Sequence changes in a 69-residue minibinder against an ABC transporter ATP-binding protein

The site considered here asks a binder to satisfy two kinds of chemistry at once. Part of it is greasy, with methionine, leucine, isoleucine and phenylalanine side chains exposed. Around and between these lie arginines, lysines and stretches of backbone that can form hydrogen bonds. A binder that is only oily leaves the polar groups unsatisfied, while one that is only polar wastes the hydrophobic surface.

The target is an ABC transporter ATP-binding protein from Tissierellia, a member of a family that uses ATP to drive transport across membranes. Its sequence, possibly one domain of the protein, is: MEKVFEIKDLKFKDILDIPSLTFYNGIASIVGKSGSGKTTLMLALNKMITPTSGDVYYNGENIKAMDPVKLRRKVVMLGQQPIIFPGNVRDNLNQGLKFAKKELADDKKLRELLDYVELDKDLEDDPSDFSGGEKQRIAIARVIAMEPDVYLLDEPSSALDSELANNTIEKISQLAKEKDQTIIMVTHSDEIAKNISDNIVVIDEGRVIKGE

The binder is a small helical protein, and its starting sequence is: MKKIDKETKEVLLEAMQIFSGALDKEQLEEILDSLKESGDIDKALEKLSEEVDPEDVEVVREILKSFLE

Modelled complex:
Amino acid sequence: MEKVFEIKDLKFKDILDIPSLTFYNGIASIVGKSGSGKTTLMLALNKMITPTSGDVYYNGENIKAMDPVKLRRKVVMLGQQPIIFPGNVRDNLNQGLKFAKKELADDKKLRELLDYVELDKDLEDDPSDFSGGEKQRIAIARVIAMEPDVYLLDEPSSALDSELANNTIEKISQLAKEKDQTIIMVTHSDEIAKNISDNIVVIDEGRVIKGE
Amino acid sequence: MKKIDKETKEVLLEAMQIFSGALDKEQLEEILDSLKESGDIDKALEKLSEEVDPEDVEVVREILKSFLE
């Protein structure tokens, strides 16, 4: 099944007005000017906002009828601001699994995750004083550990330099393809969007102008 | 209990999106408003407890405590 999200007649306040949009399995980027509604559209996909009208379908099911906890366990969002919980690197990497009441990853898996995001830190380190880029890589690794069906990435490279951002996003993209996971990403970087995306959706003033 | 400024609210919204799954944005804002007024997490979660399984409410409580206590 190729369709992951299907949007029909979606309106949200004066921010979104999208008659039709489909996201397929694979890697999609949402691009547009600041204030165009990119992040708001992403929030609609996992029920973080309630549309004024219209419908969103996830794998053929209207998300209005879905248990939001079950949806958000499968459709996991990584926001712009890196989140660090109290505790060490090990604790932070496992925090998503802990809240989902799943078996925690062992140290071997956690070290593999750190290698994926190119973070040269020990599992016992205290991340509270890490740089913004280091905290962002912890946040990315933590979401990877949750093994979602869909990643919703909101400006995932904003705290990273361009070379590290390109490499990290490419690694996540390769992993998602290998595991048949979907990525929907909001980015200001035309270079990243063109390099990795199967589809590019252009949004302007709350309307899809390309990529329907 | 720590003061809920704009930065703390943004951190909590992000954490709830990723880890709880029980709240949308409007529900979180209502909970934070109630908590700011009452200072009582149990009272702030009262409405959510009527709609959501106890285990998921406990995840929300743990997140609130992690960033507000």

All structures and binding effects described here are computed estimates, and only experiments could confirm them.

In the starting model, helix 1 of the binder lies along target residues M48, M77, G79 and I83, and its F19 reaches F85, F99 and R142. The loop after it, S20 to D24, runs past target R72, R73 and M48. Helix 4 covers target F99, F85 and I83 with V59, E62, I63, S66 and F67. Each round below is compared with the parent sequence, meaning the best design so far.

Round 1 makes the change G21D. Binder G21 sits in the loop after helix 1, where its backbone hydrogen-bonds to target R72. The change is computed to be strongly unfavorable, and the parent sequence stays as it was. The variant has no reliably modelled position, so its contacts cannot be read. An acid near arginines might be expected to help, so the added bulk where glycine has no side chain is a more likely problem than the charge.

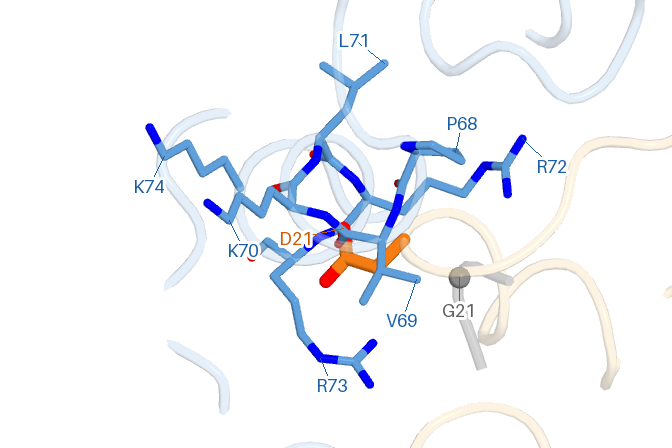
Close-up of G21D laid onto the earlier design's pose, near target V69, R72 and R73, with the old side chain gray, the new one orange and the target's residues blue. The close-ups each come from a single predicted structure, whose polar contacts are dashed; some don't hold up in repeat predictions, and the text doesn't count them.

Round 2 makes the change E14Q. Binder E14, on helix 1, hydrogen-bonds through its side chain to the backbone of target G79 and rests against G79 and I83. The effect is computed to be neutral, and E14 stays in the parent sequence. Q14 keeps these contacts and adds a hydrogen bond to the backbone of Q80. Glutamine is about the same size as glutamate and still polar, which probably explains why so little changes.

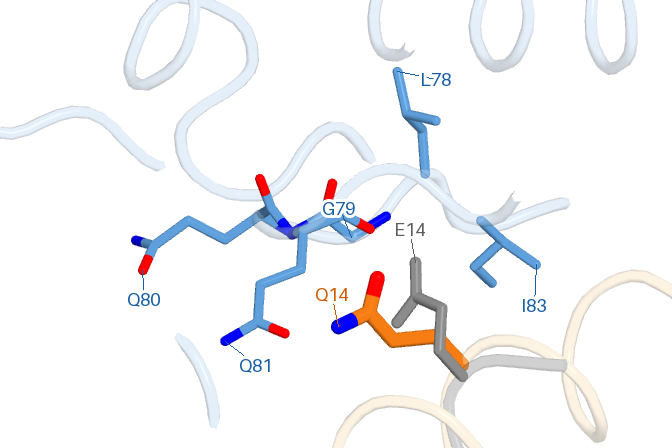
Close-up of E14Q beside target G79, Q80, Q81 and I83.

Round 3 combines E14Q/Q17M/F19H, all on helix 1. In the parent sequence, Q17 lies against target M48 and M77, while F19 touches F85, Q95, G96, F99 and R142. Together the three changes are computed to be strongly favorable, and all three are carried forward. M17 now also reaches L43, H19 keeps F85, F99 and R142 but gives up Q95 and G96, and Q14 hydrogen-bonds to the backbone of Q80 and Q81. Since E14Q alone is neutral, the gain probably depends on Q17M, F19H or the combination, which this round cannot separate. Methionine does suit a greasy patch better than glutamine.

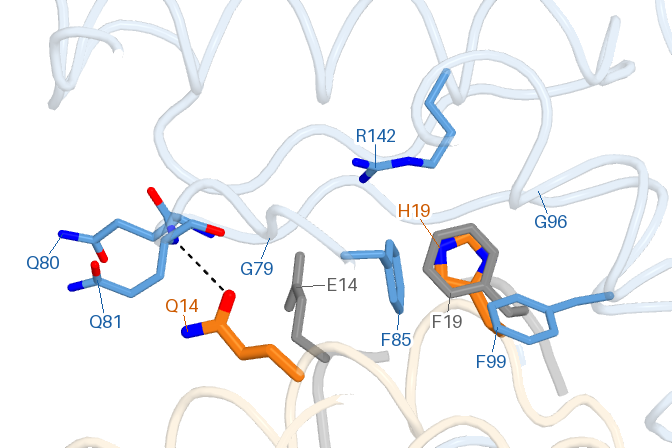
Close-up of F19H and E14Q, with target Q80, Q81, F85, F99 and R142.

Round 4 combines D24W/I63L/F67H. Binder D24, in the loop, sits against target M48; on helix 4, I63 touches F99 and F67 covers I83, I84 and F85. The combination is computed to be strongly unfavorable and is dropped. No dependable position is modelled for the variant, so the fault cannot be assigned to any one change. Tryptophan is much larger than aspartate and uncharged, and histidine is more polar than phenylalanine; either could contribute.

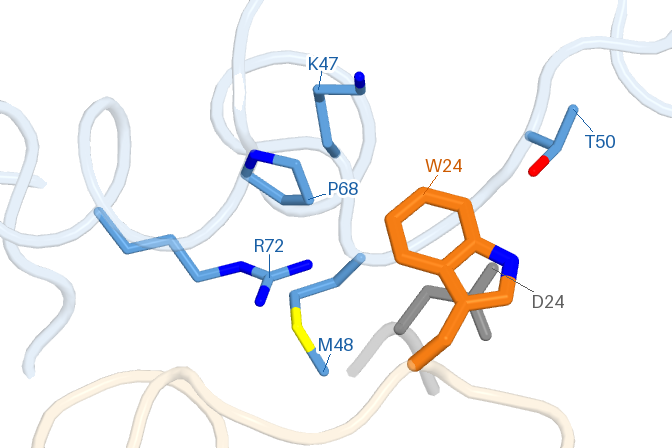
Close-up of D24W, with target K47, M48, T50 and R72.

Round 5 makes the change G21D again, now in the parent sequence that carries Q14, M17 and H19. G21 still offers its backbone to target R72. The result is computed to be strongly unfavorable, and G21 is kept. This time the variant can be placed: D21 forms a salt bridge with R73, rests on V69 and R72, and keeps the backbone bond to R72. Elsewhere, M17 loses M77 and H19 loses its backbone bond to R73. A new salt bridge is therefore no guarantee of better predicted binding, and the likeliest cost is again the added side chain.

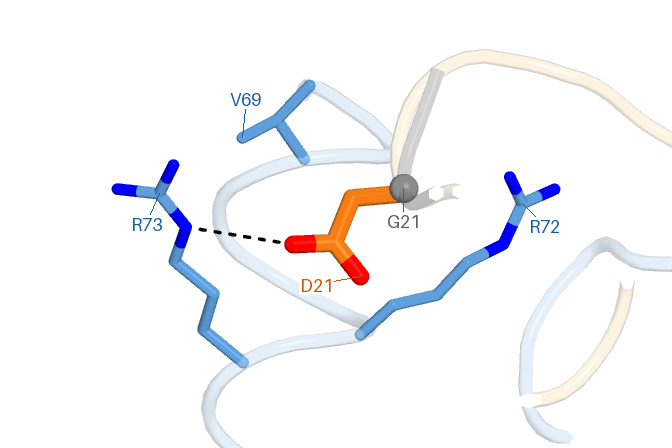
Close-up of G21D in the updated design, with target V69, R72 and R73.

Round 6 makes the change G21S at the same loop position, with the same backbone bond to target R72 at stake. It is computed to be unfavorable, though less severely than G21D, and the parent sequence is unchanged. S21 gains contact with V69, including a hydrogen bond between the two backbones, and keeps R72; I18 loses L78, and H19 loses its backbone bond to R73. Serine is smaller than aspartate, so the milder penalty fits the idea that bulk is poorly tolerated here.

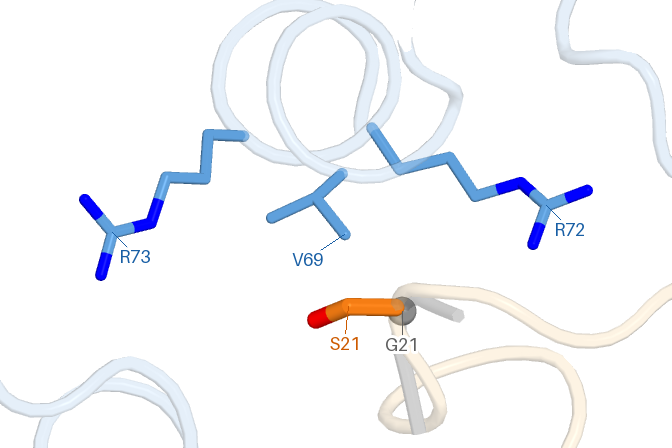
Close-up of G21S, with target V69, R72 and R73.

Round 7 makes the change A15L. Binder A15 is on helix 1, where its small side chain only grazes target I83 and F85. The change is computed to be strongly unfavorable, and alanine remains. The model gives no trustworthy placement for the variant. Although leucine is hydrophobic like its neighbors, it is much larger than alanine, and there may be no room for it.

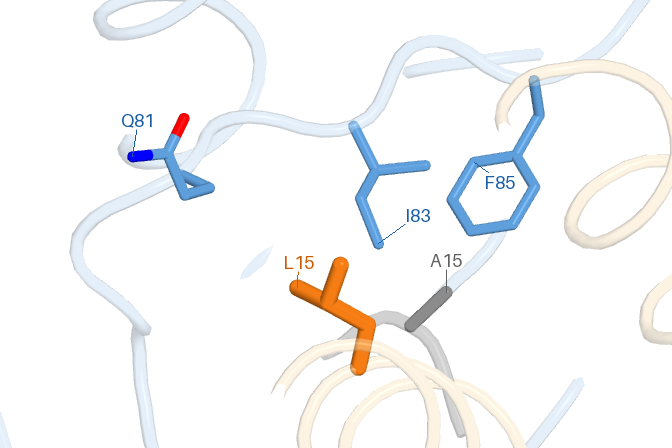
Close-up of A15L, with target Q81, I83 and F85.

Round 8 makes the change K25N. Binder K25, at helix 2, pairs backbone to backbone with target M48 and lays its side chain against the same residue. The change is computed to be strongly unfavorable, so K25 stays. The variant cannot be positioned with confidence. Asparagine is both shorter than lysine and uncharged, and this round alone cannot say which difference matters.

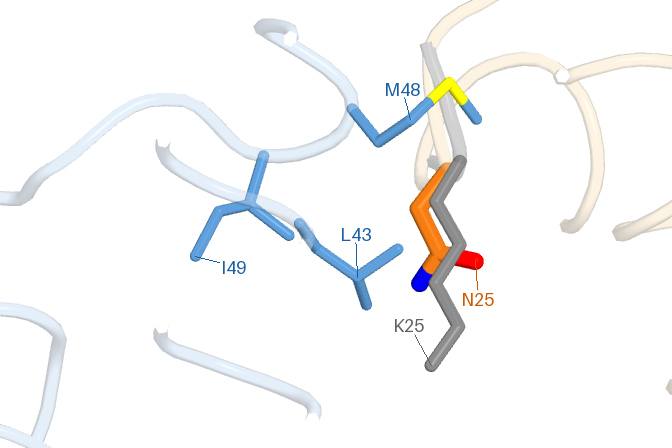
Close-up of K25N, with target L43, M48 and I49.

Round 9 combines V11I/D24N/F67M. Binder V11, on helix 1, lightly touches target I83; D24 sits against M48; F67 covers I83, I84 and F85. The set is computed to be unfavorable, and none of it is carried forward. I11 comes near Q81 and I83, and N24 keeps M48, but M67 holds only F85. In addition, E62 loses both its salt bridge with K98 and its contact with F99, and M17 loses L43. The shrunken contact at position 67 is a plausible cause, though the three changes are not separated.

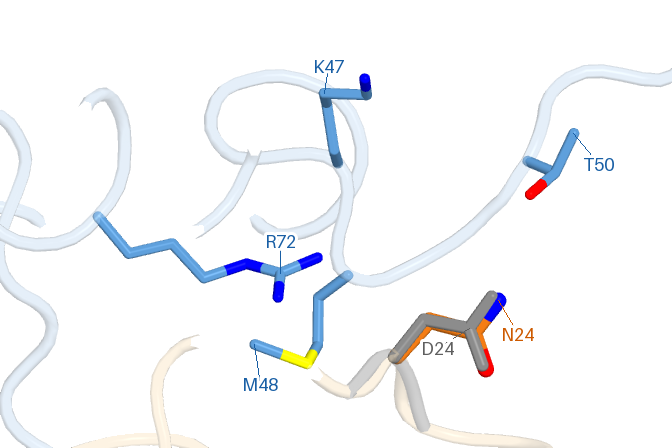
Close-up of D24N, with target K47, M48, T50 and R72.

Round 10 makes the change V59A. Binder V59, on helix 4, lies against target F99. The change is computed to be unfavorable, and valine is retained. A59 still touches F99, but M17 loses L43 and M77, and I18 loses L78. Alanine's smaller side chain probably covers F99 less well; the contacts do not explain the losses on helix 1.

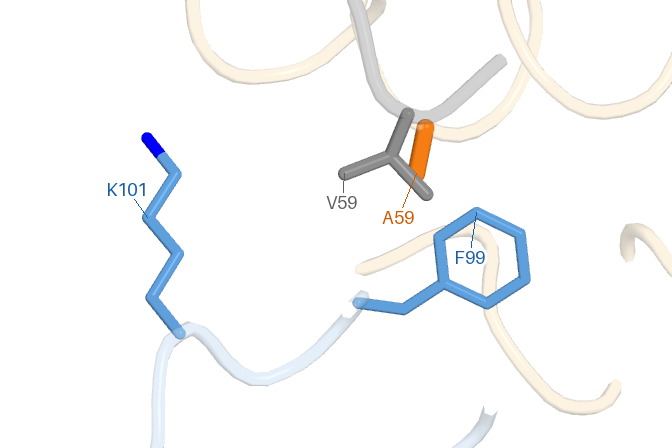
Close-up of V59A, with target F99 and K101.

Round 11 makes the change D24M on its own. In the parent sequence, D24 sits in the loop against target M48. The change is computed to be strongly unfavorable, and D24 stays. M24 moves onto K47, I49 and T50, K25 picks up L43, and H19 loses its backbone bond to R73. More contact does not bring better predicted binding here. Losing a negative charge in a neighborhood that includes lysine and arginine is a possible reason.

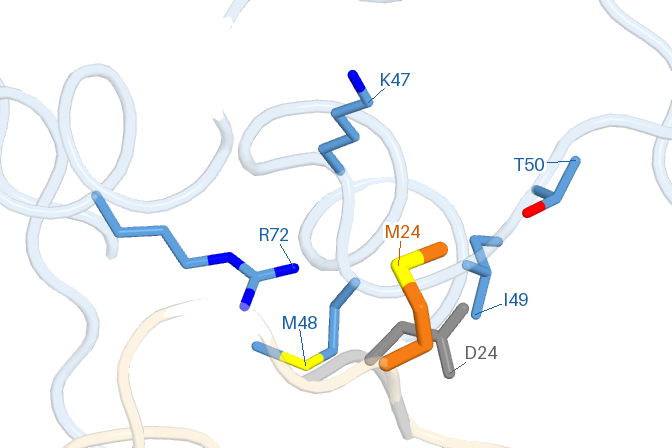
Close-up of D24M, with target K47, M48, I49, T50 and R72.

Round 12 makes the change K25M. K25 has its backbone pairing with target M48 and its side chain against that residue. The change is computed to be strongly unfavorable and is not kept. M25 preserves both contacts, and the only listed loss is M17 against L43, so the contacts do not account for the size of the effect. Because methionine is long but uncharged, the missing positive charge is the more likely factor.

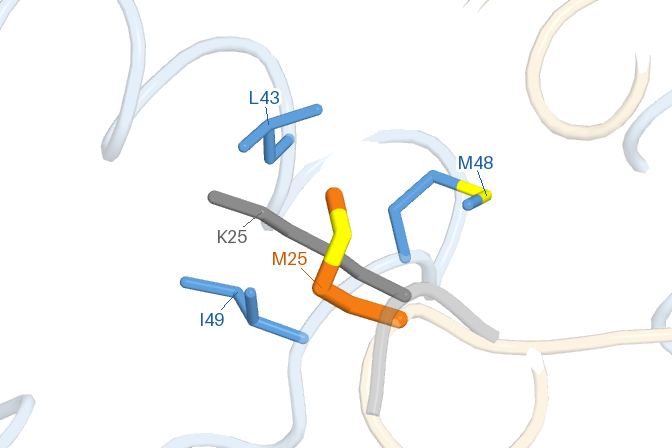
Close-up of K25M, with target L43, M48 and I49.

Round 13 combines L23Y/K25E/F67Y. Binder L23 hydrogen-bonds through its loop backbone to target R72, K25 contacts M48, and F67 covers I83, I84 and F85. The combination is computed to be strongly unfavorable, leaving the parent sequence intact. With no dependable model of the variant, blame cannot be divided. K25E reverses a charge, and F67Y adds a polar group in a greasy pocket, so both are candidates.

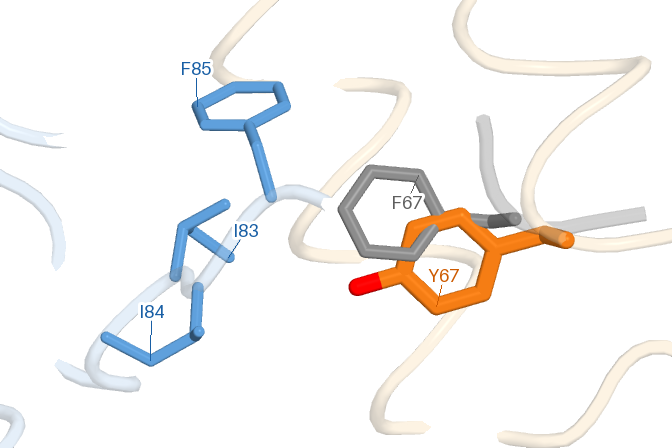
Close-up of F67Y laid onto the earlier design's pose, with target I83, I84 and F85.

Round 14 combines A15V/D56S/F67E. Binder A15 grazes target I83 and F85, D56 on helix 4 lies near V69, and F67 covers I83, I84 and F85. This set is computed to be strongly unfavorable and is set aside. The variant again lacks a reliable position. Putting a charged glutamate among hydrophobic residues is a likely contributor, but the other two changes cannot be cleared.

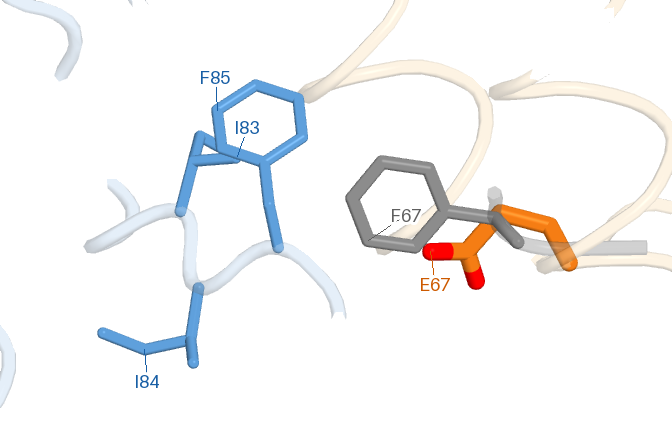
Close-up of F67E laid onto the earlier design's pose, with target I83, I84 and F85.

Round 15 makes the change I18E. Binder I18, on helix 1, lies against target M77 and L78. The change is computed to be favorable, and E18 joins the parent sequence. E18 keeps M77 and L78 while its side chain adds a hydrogen bond to the backbone of G79. S20 gains a backbone bond to R72, whereas Q14 loses its bond to Q80 and H19 its backbone bond to R73. The new polar contact, made without giving up the greasy ones, is the likely reason.

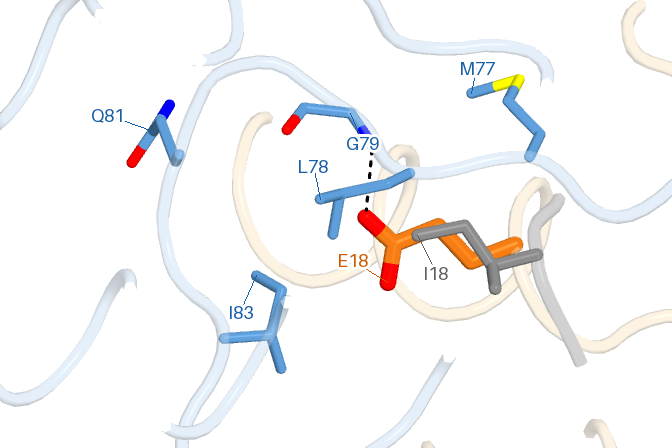
Close-up of I18E, with target M77, L78, G79, Q81 and I83.

The best design overall carries E14Q/Q17M/I18E/F19H and is computed to be strongly favorable relative to the starting sequence: MKKIDKETKEVLLQAMMEHSGALDKEQLEEILDSLKESGDIDKALEKLSEEVDPEDVEVVREILKSFLE

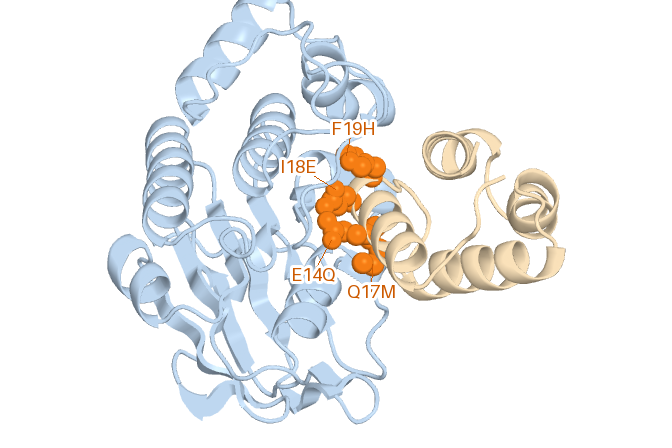
The whole final complex, with the target pale blue, the binder pale orange, and the side chains that differ from the start as orange spheres.

The predictions favor a binder that matches each part of this target separately. On helix 1, position 17 sits on M48 and M77, where methionine fits, and position 19 places a histidine ring by F85 and F99, though their shared gain was never divided between them. Positions 14 and 18 suit polar side chains that reach the backbone of Q81 and G79; at 18, glutamate is predicted to be better than isoleucine. Position 15 is best left as alanine, since leucine is predicted to be harmful and valine appears only in a losing combination. In the loop, position 21 favors glycine, with even serine costing something, and position 24 favors aspartate over methionine, while asparagine and tryptophan fail only in company. K25 is best kept, as both uncharged single replacements are strongly unfavorable. On helix 4, valine at 59 is preferred to alanine against F99, E62 can pair with K98, and phenylalanine at 67 covers I83, I84 and F85; its four replacements all lose, but always alongside other changes. What to avoid is bulk at 15 and 21, loss of charge at 24 and 25, and the assumption that an added contact or salt bridge must improve binding.